Interviewer: The target is a GTP-binding protein from Hyphomicrobiales, possibly just one domain of it: MLAFDEPLDWMAVTHWLAHLRNARGQDLLRVKGILNLRDEPAPIVIHGVHHVFHPPVALSGWPDSDRRSRIVFITRGILRAEVLELWQAVRAAA

The starting design is a nanobody: EVQLVESGGGLVQPGGSLRLSCAASGFTFSLYFMAWFRQAPGKEREFVAESLNVLYTEYGASVVGRFTMSRDDSKNTVYLQMNSLRAEDTAVYYCAAYRIGSANREPDYWGQGTLVTVSS

A model of the two together, with the target as the first chain:
């Protein structure tokens, strides 16, 4: 599980996930997350299964006081460091 | 004020190509799905395509393989490249937008439409 203290940029998140799918798609089995997005007050839920990402869903409110973005990746052999390095590269390019 | 302004419609022969544009303003472009719909005379409005980015792009069954939607976020503009046009593609084409996470996935905003006529 990854957690982020600061609000995330939606475009950066979607580019990050698209890059992971393109590079390691057969090893990216499931993605599940609740996102604190910049410029969006509602929590946004994302869900990907077998390279297919469902449309994002807005919740009516945060489920608790922890408002950090939290994303779970279920993978075959993708290292946490690989995922975070790609995030930093995409974020820096944004 | 939100505006969606379509352009690029016209008369084209069967088998031809046409490129539609939709310039958007008044909202945070990256947080919106952009979509194309069309309505032929006497018919209900039909979904054509939608896109947020490469992660979230879909086409209607009647146009898949012939039409390509793209976005240029630096210009807040979406495009619809229409190839191998047929008489049944004749319609008014509408640009539409809806925010990520919309519960009903119904467009929040619509353009005024641009007419495409495919005729000999």

How does it sit on the target?

Designer: It covers a helical stretch from target W10 to R21 and the loops around D39 and P56. In the binder, numbered sequentially along the chain, CDR1 lies by target W10, CDR2 spans the helix and target F53 to P56, and CDR3 reaches both loops. Nothing here is measured: all structures and effects on binding come from a model.

Interviewer: What does Y56R+R105K do?

Designer: It is predicted to impair binding severely. Binder Y56, in CDR2, lies against target W10 and F53 to P56 and hydrogen-bonds to the H54 backbone, while R105 in CDR3 touches target P55. The candidate cannot be placed reliably. Arginine plausibly suits that ring-rich surface poorly, but the two replacements are not separated.

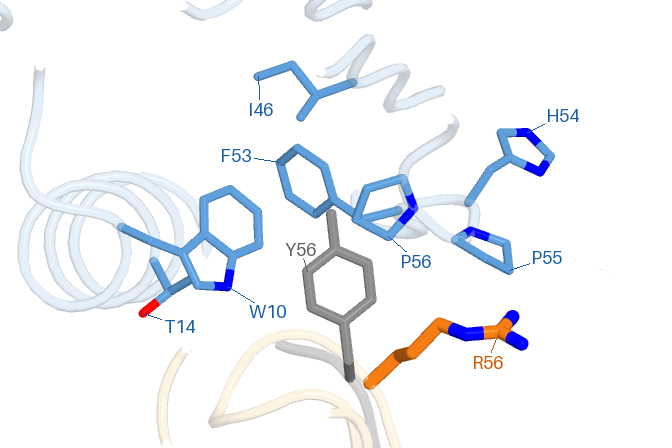
Y56R near target W10 and F53 to P56, with the old side chain gray, the new one orange and target residues blue. Only one of the repeated predictions is pictured each time, with dashes for its possible hydrogen bonds; the discussion ignores those that don't recur across predictions.

Interviewer: And R99H+R105V?

Designer: That ranks far lower than the parent sequence. Binder R99, in CDR3, forms a salt bridge with target E40 and a hydrogen bond to the D39 backbone. Histidine is shorter and mostly neutral, so it probably cannot do the same, and valine may miss target P55. With the pose uncertain, either could be responsible.

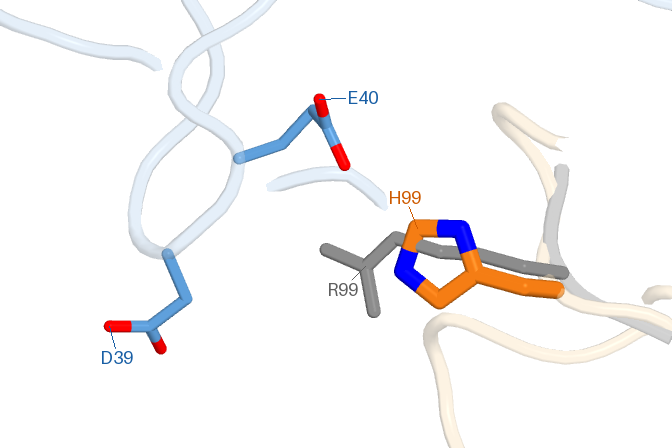
R99H, overlaid on the parent's pose, beside target D39 and E40.

Interviewer: How does S30D+I100R fare?

Designer: It is predicted to be very damaging. Binder S30, in CDR1, touches target M11 and makes a backbone hydrogen bond to W10; I100, in CDR3, rests against target W10 and P56. No dependable pose emerges. Both replacements bring charge to nonpolar neighbours, which may be the cost.

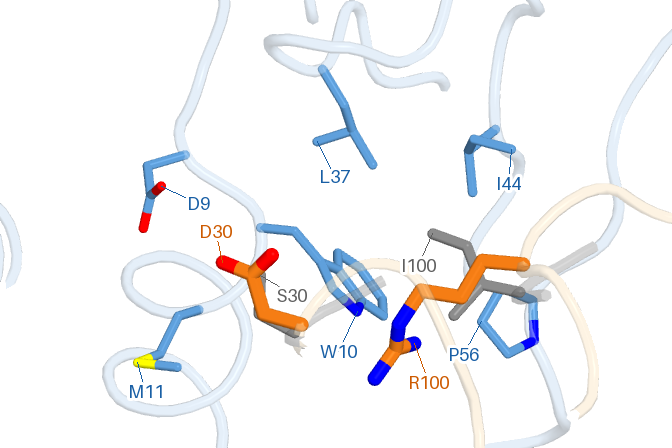
S30D+I100R, overlaid on the parent's pose, near target W10, M11 and P56.

Interviewer: What about L55V+I100L, which stays hydrophobic?

Designer: Predicted affinity is much lower, and the model settles on no arrangement. Binder L55, in CDR2, nestles among target T14, L17, A18 and F53, where valine would reach less far. Leucine at 100 moves the branch point beside target W10 and P56. I infer that shape matters at one or both sites.

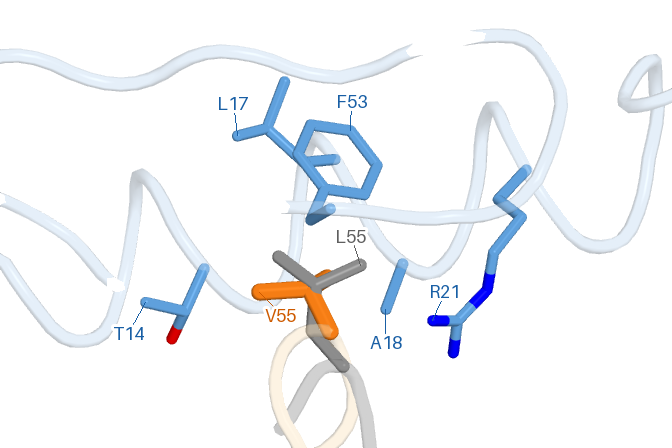
L55V among target T14, L17, A18, R21 and F53.

Interviewer: What happens with S30E+L52F?

Designer: It underperforms in silico. Binder S30 and CDR2's L52 both contact target W10, and both replacements are larger. Crowding there, or a charge beside target M11, could explain it, though the pose is too uncertain to tell.

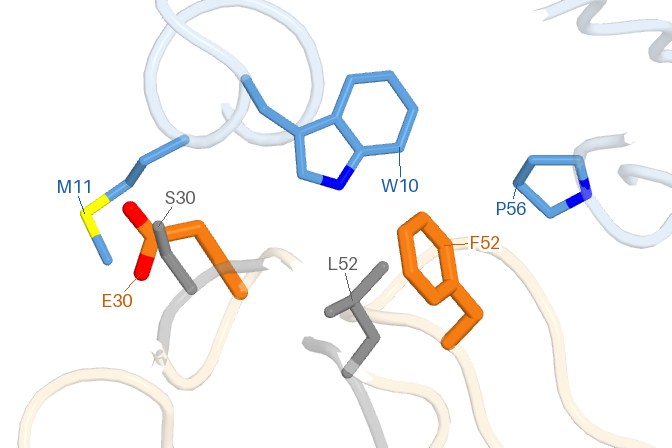
S30E+L52F near target W10, M11 and P56.

Interviewer: And Y56H+I100S?

Designer: The candidate ranks far lower, without a trustworthy pose. The original binder residues both touch target W10 and P56. Histidine offers a smaller, more polar ring, and serine gives up most of isoleucine's hydrocarbon, so the pair probably leaves that patch poorly covered.

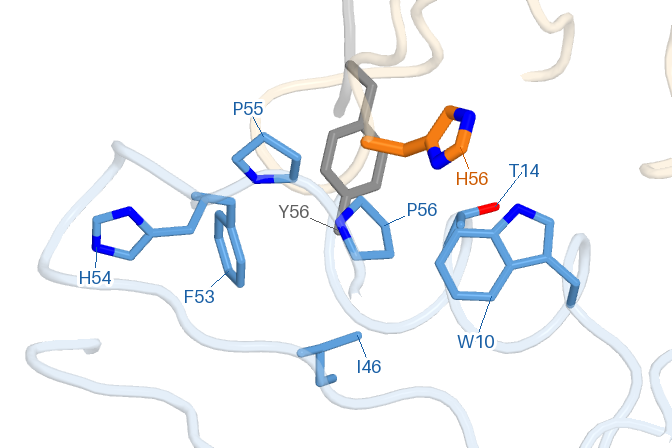
Y56H near target W10 and F53 to P56.

Interviewer: What does Y56A do alone?

Designer: It is predicted to impair binding sharply, and the nanobody no longer docks convincingly. Alanine lacks both the ring that lies along target F53 to P56 and the hydroxyl available for hydrogen bonding. As a lone replacement, it shows that the prediction depends on this tyrosine.

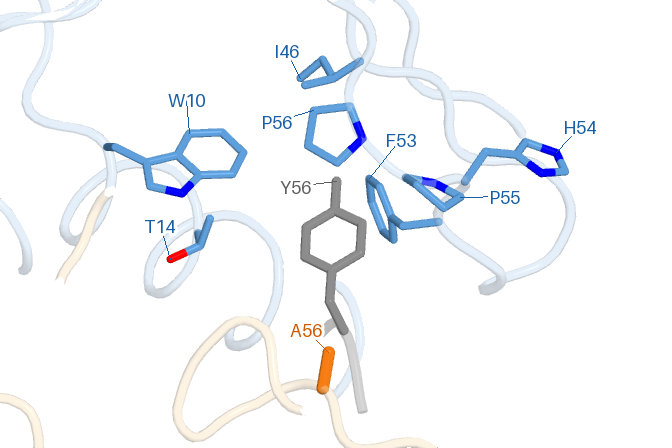
Y56A, overlaid on the parent's pose, near target W10 and F53 to P56.

Interviewer: What about Y98R, in CDR3?

Designer: It is predicted to improve binding and becomes the parent sequence. Neither side chain touches the target consistently, but contacts shift elsewhere. Binder L52 gains target P56, V54 gains H15, and L55 gains a backbone hydrogen bond to R21. Binder N53 loses its hydrogen bond to target T14, and Y56 loses W10 and F53. The effect may be indirect, through loop shape; the contacts do not establish a cause.

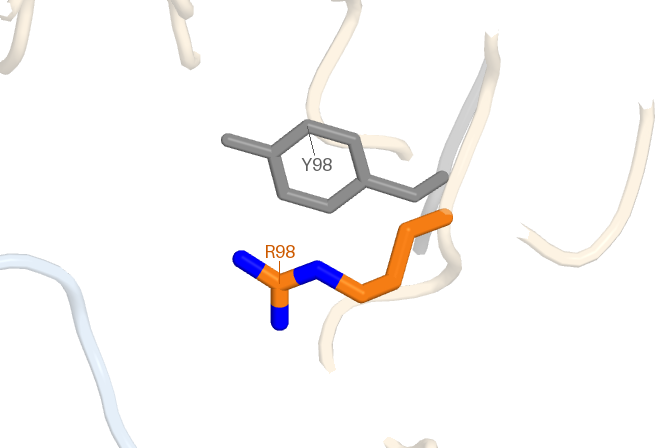
Y98R, with no target residue close enough to draw.

Interviewer: And N104S+E106L, in the same loop?

Designer: This outperforms the parent in silico, so both replacements are carried forward with Y98R. Neither position has a lasting target contact, before or after. Binder N53 regains its hydrogen bond to target T14 and I100 reaches E40, while V54 loses target H15 and its backbone bond to R21, and L55 loses T14. Removing a negative charge might help against the target's acidic loop, but neither replacement can be credited alone.

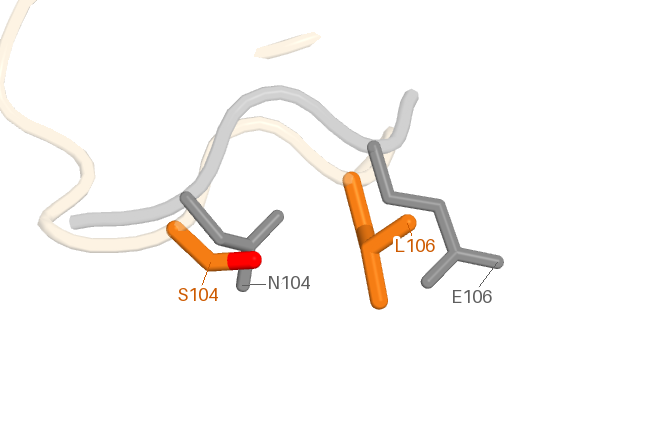
N104S+E106L, with no target residue within drawing range.

Interviewer: How does L31I+F33L, in CDR1, compare?

Designer: Predicted affinity is far lower than the new parent's. Binder position 31 keeps target W10 but loses D39, and position 33 keeps P56 but loses P55. Binder I100 also parts from target E40. CDR2 gains contacts with target T14 and R21, apparently without making up for the thinner coverage of the loops.

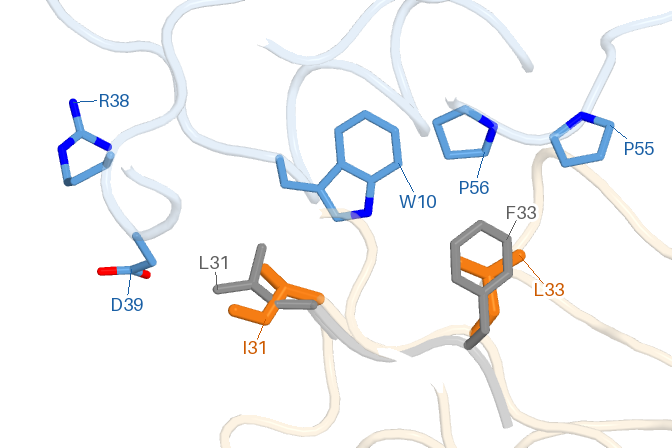
L31I+F33L near target W10, D39, P55 and P56.

Interviewer: What does I100E do?

Designer: It is predicted to be highly damaging and leaves the pose unresolved. In the parent, binder I100 sits among target W10, E40, I44 and P56. Glutamate would put a negative charge in a mostly nonpolar site, next to another acid. Since arginine, serine and leucine also appear in lower-ranking pairs, isoleucine's particular shape may count too.

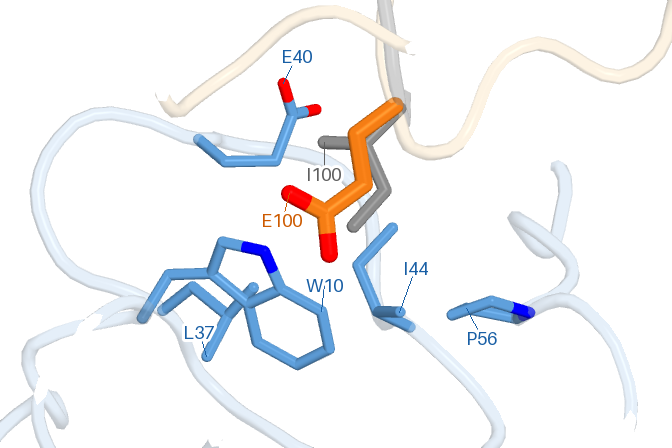
I100E, overlaid on the parent's pose, among target W10, L37, E40, I44 and P56.

Interviewer: And R99W?

Designer: It ranks much lower, with no reliable placement. Tryptophan cannot form binder R99's salt bridge with target E40. That fits the earlier histidine candidate and suggests the site wants a long, positively charged side chain.

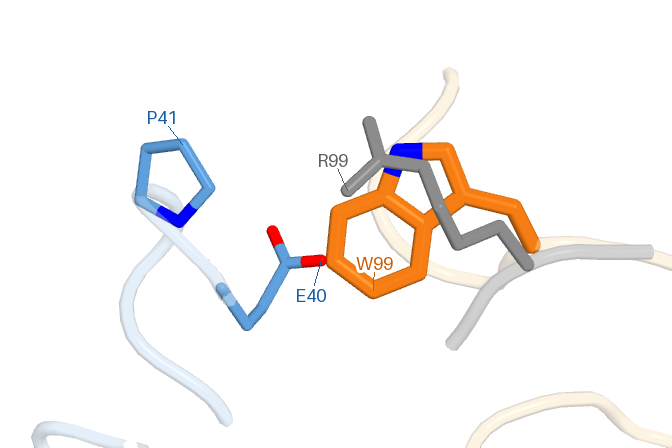
R99W, overlaid on the parent's pose, beside target E40 and P41.

Interviewer: What comes of L55A+G101T?

Designer: It underperforms badly in silico, and its pose is uncertain. Alanine strips away most of the binder side chain that meets target L17, A18 and F53. Binder G101, in CDR3, only grazes target E40, A42, I44 and A58, but threonine could crowd them or restrict the backbone. Either change might account for the result.

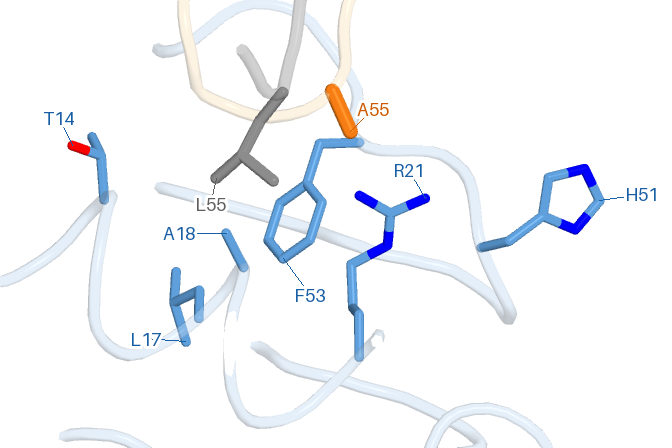
L55A near target L17, A18 and F53.

Interviewer: What about F33W?

Designer: It ranks lower. The larger ring still touches target P55 and P56. Binder L55 recovers target T14 and Y56 recovers W10 and F53, but N53 loses its hydrogen bond to T14. The added bulk may nudge CDR2, though the contacts do not clearly explain the decline.

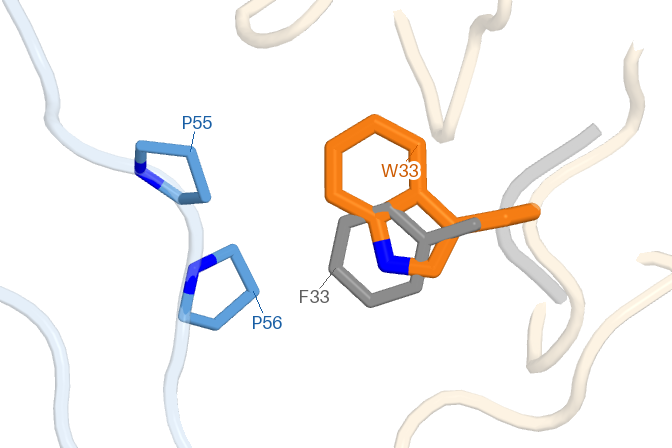
F33W beside target P55 and P56.

Interviewer: And Y56W?

Designer: Predicted affinity drops steeply. In this parent, binder Y56 steadily touches only target P55. Tryptophan spreads over target W10, T14 and F53 to P56, and hydrogen-bonds to the H54 backbone. Binder L55 gains target T14 and framework D73 gains M11, while N53 again loses its bond to T14. So more contact need not mean a better prediction. Tyrosine may simply fit best, with both smaller and larger side chains at a disadvantage.

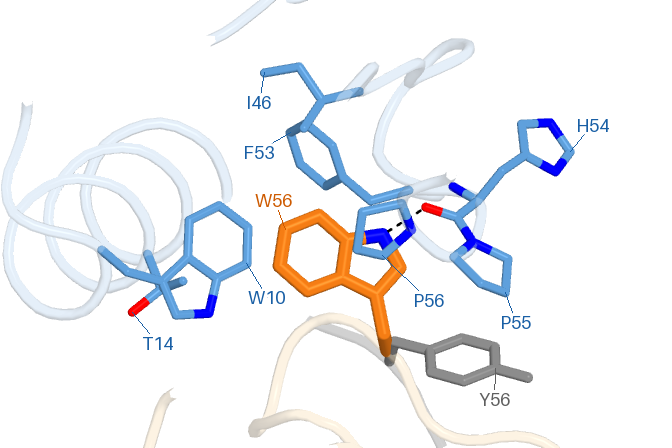
Y56W near target W10, T14 and F53 to P56.

Interviewer: How does F33Y+L52V fare?

Designer: It is predicted to impair binding greatly. Binder Y33 adds a hydrogen bond to the target P56 backbone but loses P55, and V52 keeps P56 but loses W10. Binder I100 loses target E40 and P56, and N53 its bond to T14, although V54 gains H15 and L55 gains T14. The new hydrogen bond seemingly cannot offset the looser central packing.

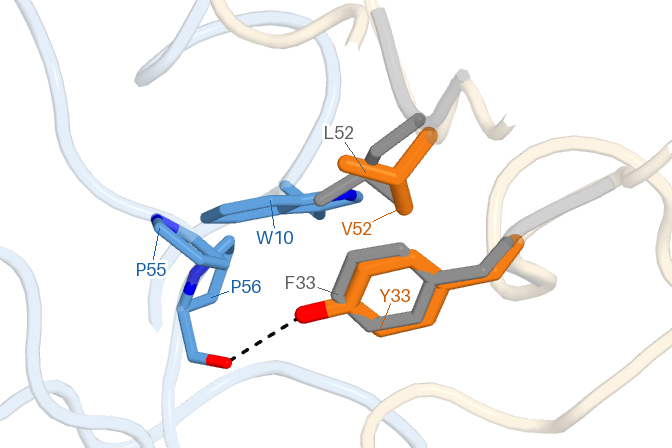
F33Y+L52V near target W10, P55 and P56.

Interviewer: Which design comes out best overall?

Designer: Y98R+N104S+E106L, which ranks far higher than the start and has a confidently predicted interface: EVQLVESGGGLVQPGGSLRLSCAASGFTFSLYFMAWFRQAPGKEREFVAESLNVLYTEYGASVVGRFTMSRDDSKNTVYLQMNSLRAEDTAVYYCAARRIGSASRLPDYWGQGTLVTVSS

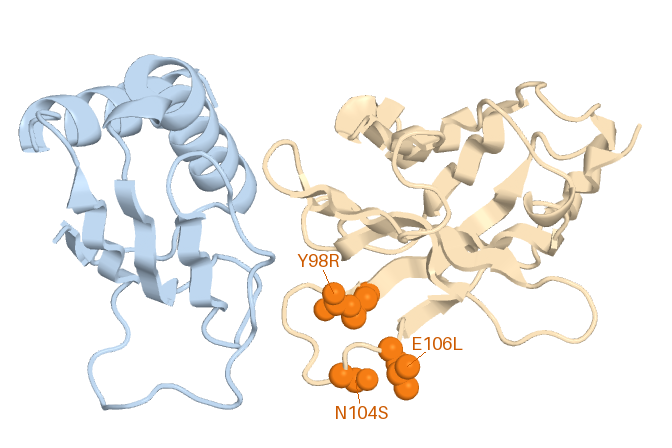
The final complex, with the target pale blue, the binder pale orange and side chains that differ from the start as orange spheres.

Interviewer: So what does this target want from a binder?

Designer: The predictions favor a closely fitted hydrophobic surface over target W10, P55 and P56, supplied by binder L31, F33, L52, Y56 and I100, with L55 against target L17, A18 and F53. Around it, they favor binder R99 pairing with target E40, N53 hydrogen-bonding to T14, and a small S30 beside W10 and M11. Single replacements support F33, Y56, R99 and I100 most directly; the others rest on paired changes or contacts alone.

The predictions argue against a charge at binder position 100, losing the charge at 99, shrinking 56, or putting tryptophan at 33 or 56. The predicted gains come from CDR3 positions without steady target contact, so they favor keeping the contacting side chains and varying the loop around them.